A tyrosine on a loop of the target, a DUF4198 domain-containing protein from Acidobacteriota, lay against the sheet of an 87-residue minibinder. Nearby were a strand available for backbone pairing and a patch of mixed charge.

Target sequence: MIKRCLLLLSFVTLAAASNFHIDLYQPTIVNGTTLKPGEARLELKENKAVLKQGKTTVEALVKVENAREKFPYTTVGYKEANHQIKDICLAGTTTRLVFE

Starting binder: SDEFYAAIQEALLEALQEYGDDALDLFDDLYEAIIEAVEIRAEDDDEDKLYFDIQYDYDDYNITANVYIERDDGGVKVTIDIDISNQ

Computed backbone of the complex, before any changes:
Amino acid sequence: MIKRCLLLLSFVTLAAASNFHIDLYQPTIVNGTTLKPGEARLELKENKAVLKQGKTTVEALVKVENAREKFPYTTVGYKEANHQIKDICLAGTTTRLVFE
Amino acid sequence: SDEFYAAIQEALLEALQEYGDDALDLFDDLYEAIIEAVEIRAEDDDEDKLYFDIQYDYDDYNITANVYIERDDGGVKVTIDIDISNQ
């Protein structure tokens, strides 16, 4: 019965907790904390982004938006020239994180 | 508008030329990445300014494009800075 194949597609609708590797090219302000340029790890827990860099851990509330197609590249957007983070689009996913 | 996209193309070409003729092979991929990043963020439409970084891995290279776009009464200003590093 074809229904089983469609159910498998339905099961791929959500990644509840996911880990991503982000390269920060610039100093990036997240929830009042400045992350240095370099590698950072991002963990998404529902509406909370947890960014880790060395011994630094920053948590920030995010709005999770889903694009219609997967992002081919990771992009980090900024609100201002002082590098206050605005959003992150995660490569290989449809996930866009908008920071408050 | 055509002016907006032309400014991006010119800035990207200028940034890539600093790395020599071989880097120009990246133009199409980076241009498409920049346009997608712009279109996603332009729908938010709060600002005449867009700031973002693009991460692009190609073979053994990590490529980062830092993009600044400002639109005002005087036109469109685009600054692109590219960093290419070997893994």

All structures and binding effects here were computed, and only experiments could confirm them.

The binder's first strand paired with target Thr74, Val76 and Tyr78, while its other strands lay against that loop tyrosine, Tyr25. Its second helix covered target Phe71, Pro72 and Tyr73 and reached Lys86, Asp87 and Arg96. Each step mutated the template, meaning the best binder so far.

The first step, Asp29His + Arg41Ala + Asp81Ala, was predicted to be very harmful, and no reliable complex emerged. Binder Asp29 and Asp81 had only grazed the target, but helical Arg41 had hydrogen-bonded to target Thr75 and formed a salt bridge with Asp87. Its loss was the likeliest cause, though not separable here.

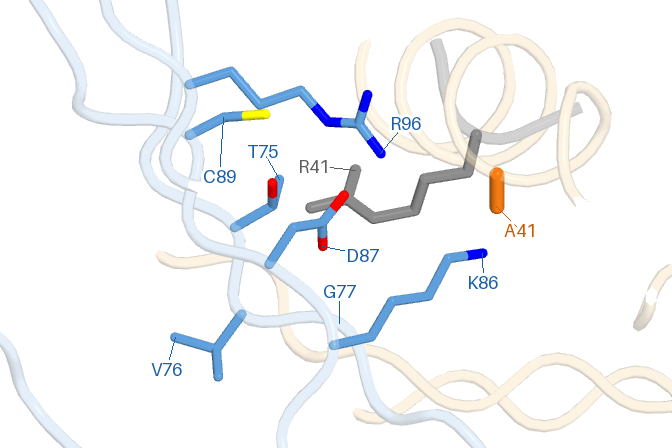
Arg41Ala near target Thr75 and Asp87, with the old side chain gray, the new one orange and target residues blue. Only one of the repeated predictions is pictured each time, with dashes for its possible hydrogen bonds; the description keeps to bonds found in a majority of the models.

Asp53Glu, in the first strand, left predicted affinity about the same. The longer acid gave up hydrogen bonds to target Gln26 and Tyr78, but reached the Tyr25 backbone and kept the pairing with Val76. The trade appeared even, and the template stayed.

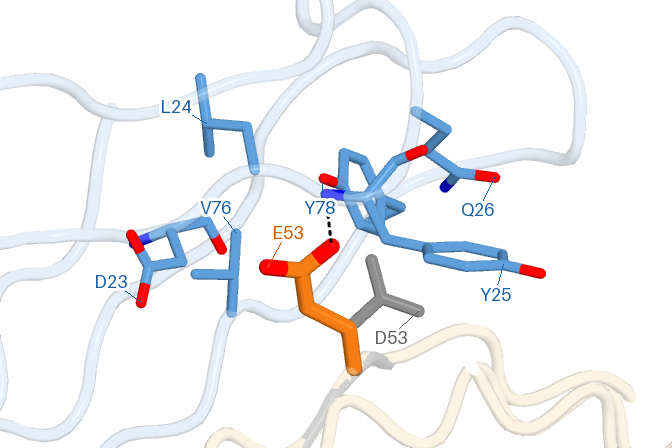
Asp53Glu with target Tyr25, Gln26, Val76 and Tyr78.

With Arg41Glu alone, predicted affinity fell sharply. The binder could not be placed with confidence, plausibly because an acid now stood where the arginine had paired with target Asp87.

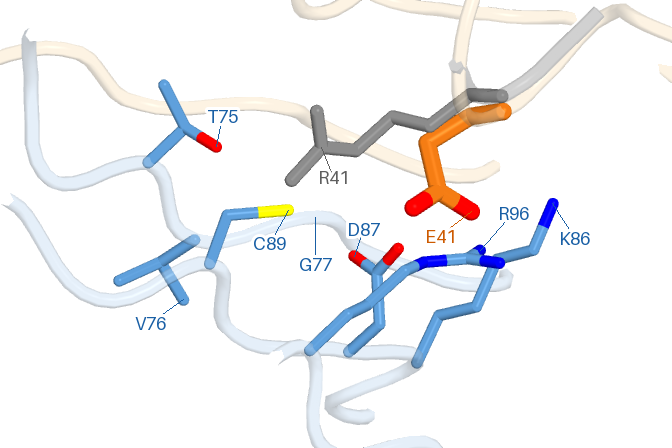
Arg41Glu, laid onto the template's pose, near target Thr75 and Asp87.

Asp83Leu, in the third strand, was computed to be favorable. Both side chains packed against target Tyr25, but leucine probably suited the aromatic ring better than a carboxylate, which is costly to strip of water. This became the template.

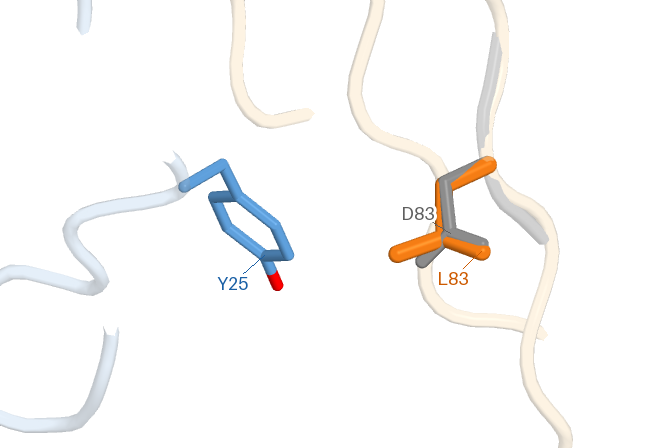
Asp83Leu beside target Tyr25.

Phe52His + Asn66Val + Tyr68Ile was computed to be strongly unfavorable and gave no dependable model. Binder Tyr68 had hydrogen-bonded to target Gln26 and packed on Ala81, while the other two positions made only glancing contact. Losing that hydroxyl or disturbing the binder's sheet could have been responsible.

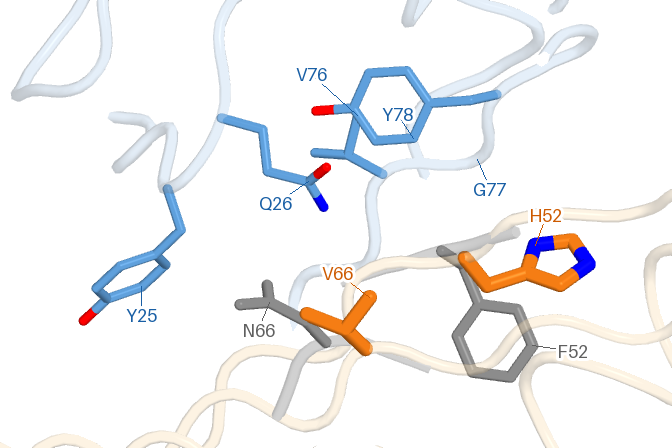
Phe52His and Asn66Val near target Tyr25, Gln26 and Val76.

Predicted affinity fell with Asp29Glu + Arg41Tyr + Asp44Arg. Binder Glu29 gained a hydrogen bond to target Tyr73, but Tyr41 offered target Asp87 a hydrogen bond in place of a salt bridge. Binder Arg44 traded salt bridges with target Lys86 and Arg96 for one with Glu65, and sat near the like-charged Arg96. The charges seemed less well matched overall.

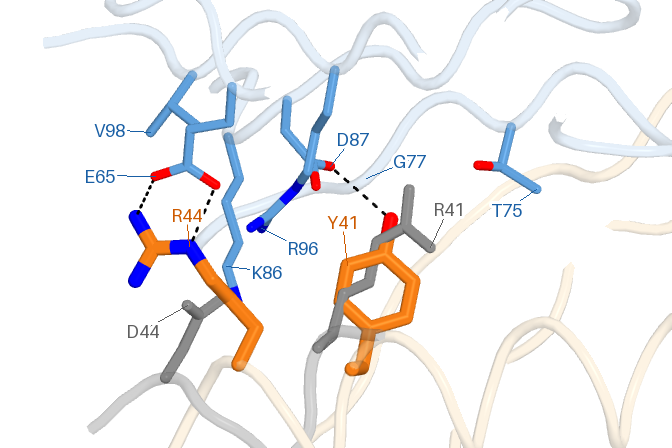
Arg41Tyr and Asp44Arg among target Glu65, Lys86, Asp87 and Arg96.

Tyr51Met + Phe52Pro + Leu83Ile was predicted to be severely harmful, leaving the binding mode uncertain. Binder Tyr51 had paired with the backbone of target Tyr78 and packed on Glu80 and Ala81. Proline, which lacks an amide hydrogen, may have distorted the strand right beside it.

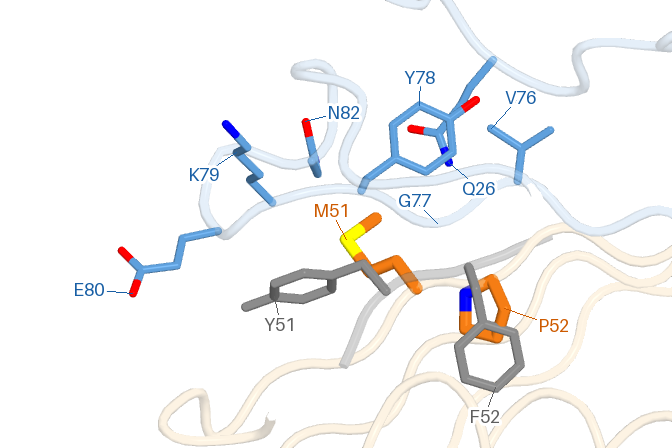
Tyr51Met and Phe52Pro near target Val76, Tyr78 and Glu80.

Glu36Asp + Phe52Trp + Tyr68Gln + Leu83Val brought a steep fall in predicted affinity. The shorter binder Asp36 hardly reached target Pro72, Trp52 added no real contact, and Gln68 let go of target Gln26 and Ala81. Binder Val83 still met target Tyr25. Several losses may have added up.

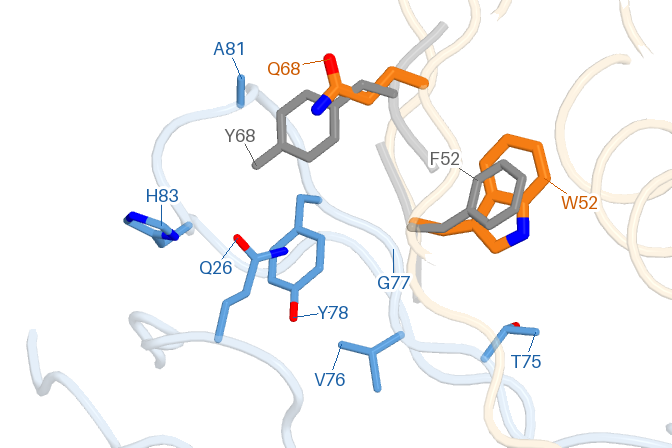
Phe52Trp and Tyr68Gln near target Gln26, Tyr78 and Ala81.

Predicted affinity rose with Ala33Val + Glu36Gly + Thr64Leu. In the helix, Val33 stayed on target Tyr73, and Gly36 released target Pro72, which binder Ile40 took up. In the second strand, Leu64 covered target Asp23 as well as Tyr25, and binder Asp45 gained a salt bridge to target Arg96. Fuller nonpolar packing was a plausible explanation, and all three mutations entered the template.

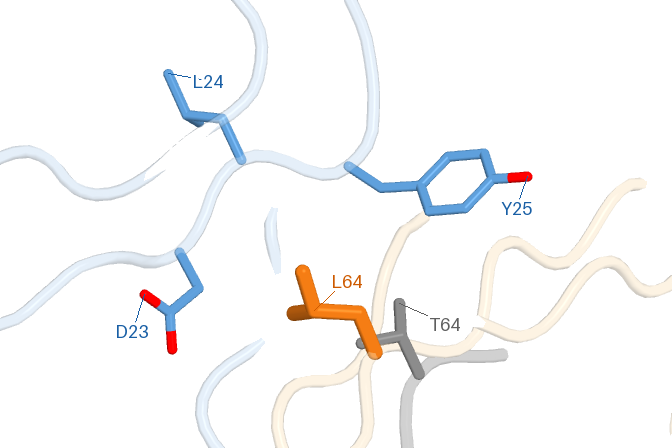
Thr64Leu with target Asp23, Leu24 and Tyr25.

Arg41Tyr by itself was computed to be highly unfavorable. The tyrosine hydrogen-bonded to target Thr75, Asp87 and the Gly77 backbone, but the salt bridge was gone, as was that between binder Asp45 and target Arg96. Neutral hydrogen bonds apparently could not replace the positive charge.

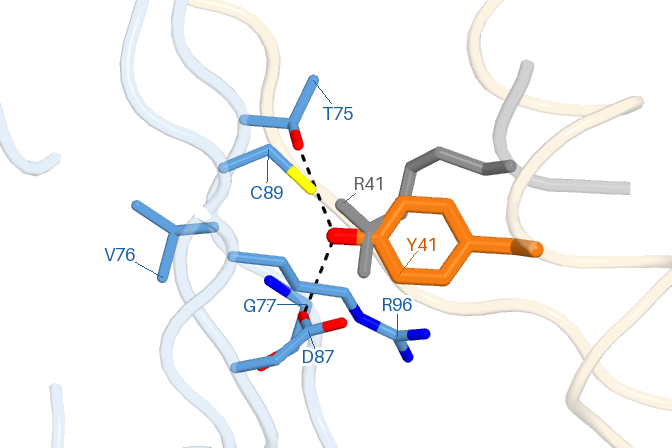
Arg41Tyr with target Thr75, Gly77 and Asp87.

Asn62Arg, in the second strand, was predicted to be harmless but no improvement. A hydrogen bond to target Asp23 became a salt bridge, perhaps offset by losses elsewhere, including the bond from binder Gln55 to the backbone of target His21. It was not kept.

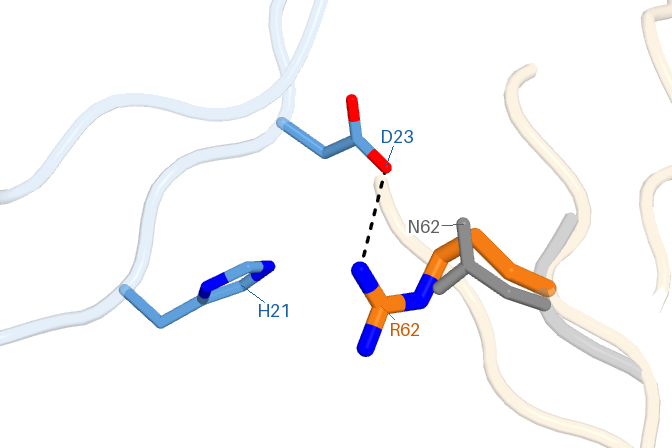
Asn62Arg beside target His21 and Asp23.

Val33Ala + Ile40Thr + Asp53Val + Leu64Ile was predicted to be harmful. Binder Val53 kept its backbone pairing but could not hydrogen-bond to target Gln26 or Tyr78. Binder Ile64 lost target Asp23, while Thr40 exchanged target Pro72 for Arg96. Thinner packing and lost polar contacts could both have contributed.

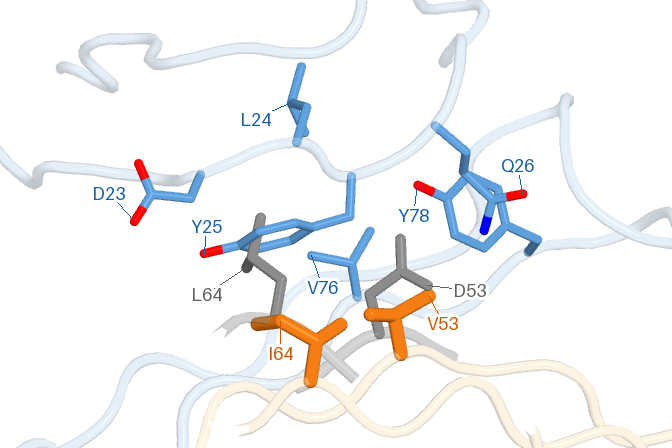
Asp53Val and Leu64Ile near target Asp23, Tyr25, Gln26 and Tyr78.

For Arg41Tyr + Tyr51Trp + Asp53Asn + Leu83Ser, predicted affinity plunged, and no convincing arrangement was found. The step removed the charge facing target Asp87 and the leucine on Tyr25, and altered two residues of the pairing strand. Arg41Tyr had already been costly alone, so little could be read into the others.

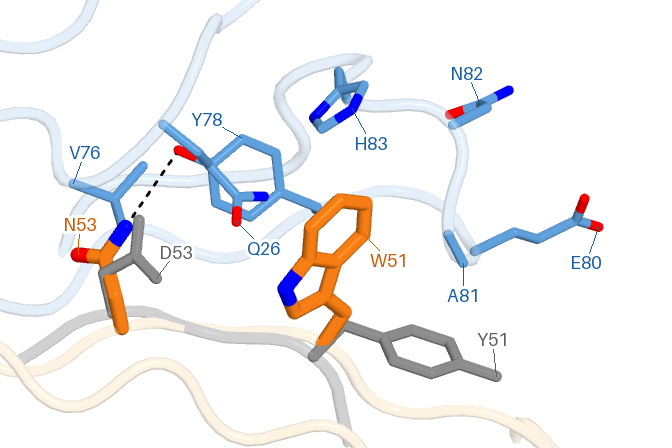
Tyr51Trp and Asp53Asn near target Gln26, Tyr78 and Glu80.

Asp45His + Ile54Leu + Leu64Ser + Asp81Glu was computed to be very unfavorable. In the loop after the helix, His45 still touched target Lys86 and Arg96, but without the salt bridges. Binder Leu54 slipped off target Tyr73, and Ser64 lost target Asp23. A new hydrogen bond from binder Glu81 to target Tyr25 evidently did not compensate.

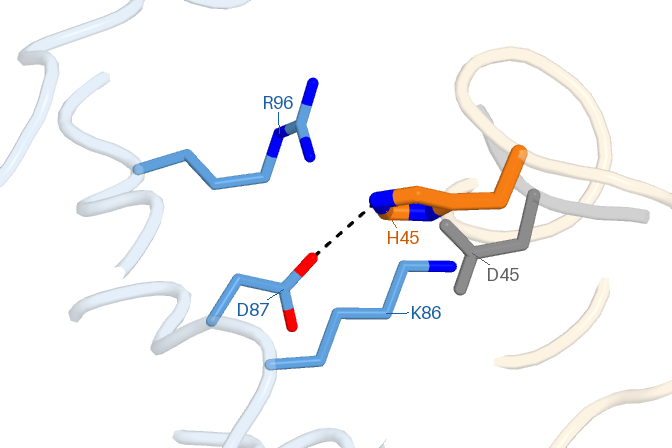
Asp45His with target Lys86, Asp87 and Arg96.

Gln55Asp + Leu64Val + Ile82Asn + Leu83Phe lowered predicted affinity greatly. Binder Gln55 had hydrogen-bonded to the backbone of target His21, Asp23 and Thr74, whereas Asp55 lost those bonds and brought a like charge near Asp23. Binder Val64 covered less, and Phe83 no longer held target Tyr25. Repulsion and poorer packing were both plausible causes.

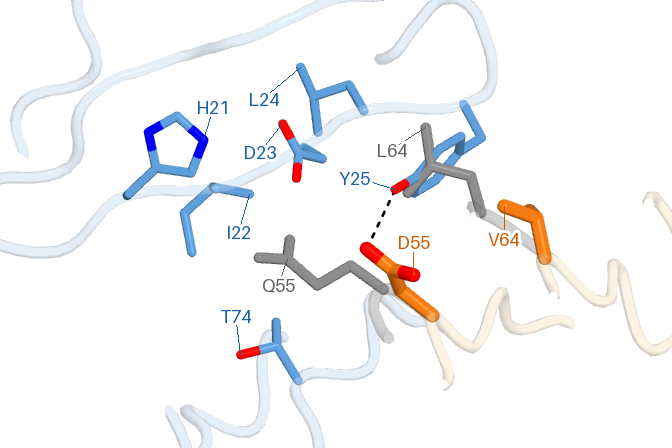
Gln55Asp and Leu64Val near target His21, Asp23, Tyr25 and Thr74.

Arg41Ala + Tyr51Phe + Leu64Phe was predicted to do great harm, and the binder shifted on the target. Both phenylalanines preserved their predecessors' contacts, but Ala41 reached neither target Thr75 nor Asp87, again pointing toward the missing arginine.

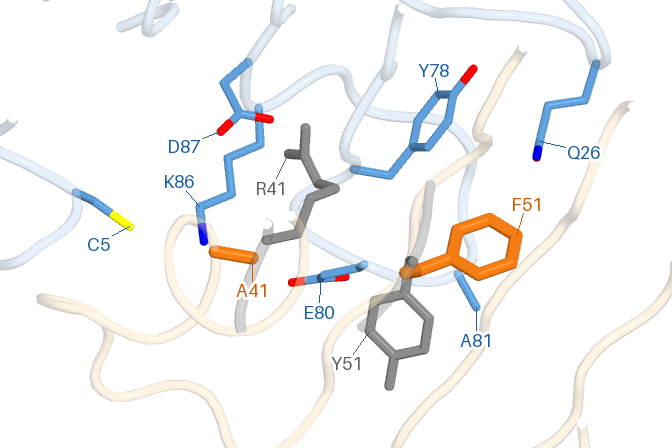
Tyr51Phe and Arg41Ala near target Tyr78, Glu80, Lys86 and Asp87.

Asp44Glu + Asn62Asp + Asn66Asp + Ser85Lys was predicted to be helpful. The longer binder Glu44 formed a salt bridge with target Arg96, despite the nearby Glu65, and binder Asp66 added a hydrogen bond to target Gln26. Binder Asp62 left target Asp23, which instead paired with Lys85 from the third strand. Better charge matching may have explained the gain, and all four were carried into the template.

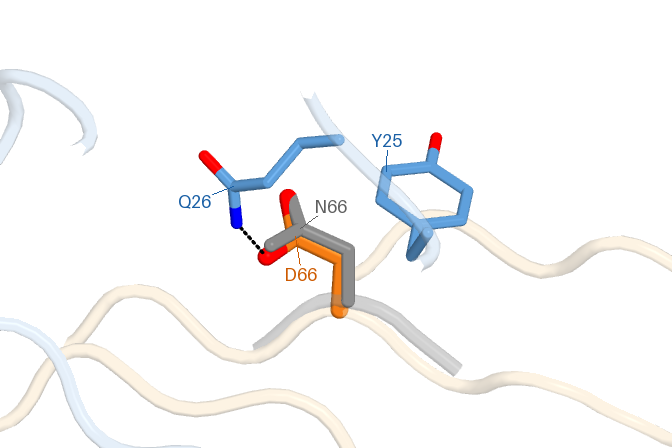
Asn66Asp with target Tyr25 and Gln26.

With Ile8Val + Arg41Tyr + Asp60Asn + Lys85Ser, predicted affinity dropped heavily, and no trustworthy complex formed. Binder positions 8 and 60 had made no lasting contact, so losing the salt bridges to target Asp87 and Asp23 was the more likely cause.

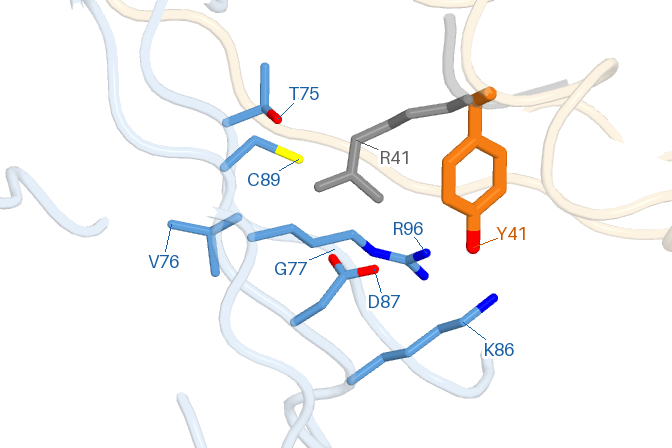
Arg41Tyr, laid onto the template's pose, near target Thr75 and Asp87.

Arg41Thr + Asp53Thr + Gln55His + Leu64His was computed to be deeply unfavorable, and the binder's position was unresolved. The replaced side chains had engaged target Asp87, Gln26, Asp23 and Tyr25, so the damage may have been spread across the site.

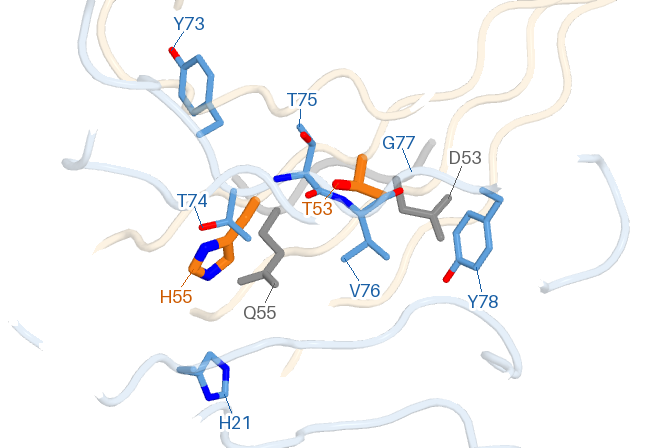
Gln55His and Asp53Thr, laid onto the template's pose, near target His21, Thr74 and Val76.

The best design combined Ala33Val + Glu36Gly + Asp44Glu + Asn62Asp + Thr64Leu + Asn66Asp + Asp83Leu + Ser85Lys. Its interface was modelled with confidence, and its predicted affinity was far above that of the starting binder.

Final binder: SDEFYAAIQEALLEALQEYGDDALDLFDDLYEVIIGAVEIRAEEDDEDKLYFDIQYDYDDYDILADVYIERDDGGVKVTIDILIKNQ

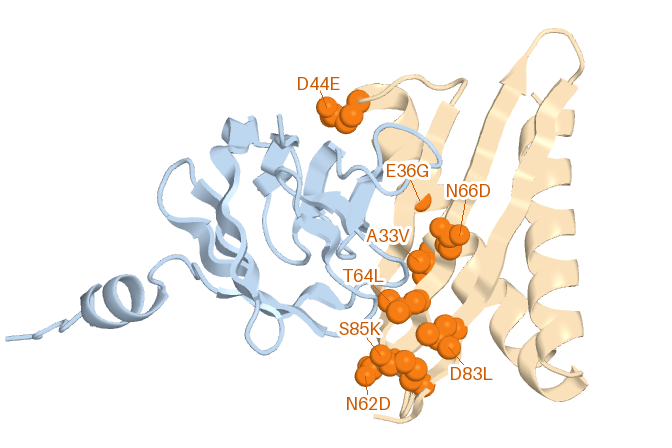
The final complex, with the target pale blue, the binder pale orange and side chains that differ from the start as orange spheres.

The predictions favored a binder that paired Tyr51, Asp53 and Gln55 with the backbone of target Tyr78, Val76 and Thr74, and kept arginine at position 41 against target Thr75 and Asp87. They favored leucine at binder position 83 on target Tyr25. With less certainty, since the evidence came from combined mutations, they also favored Leu64 beside it, and aliphatic side chains at binder positions 33, 40 and 54 over target Phe71 and Tyr73. The same caution applied to acids at 44 and 45 facing target Arg96 and Lys86, a polar residue at 53 or 66 for target Gln26, and lysine at 85 for target Asp23.

The clearest thing to avoid was replacing binder Arg41, even with a residue rich in hydrogen bonds. Proline in the pairing strand, an acid at binder position 55 and smaller side chains over target Tyr25 also accompanied predicted losses.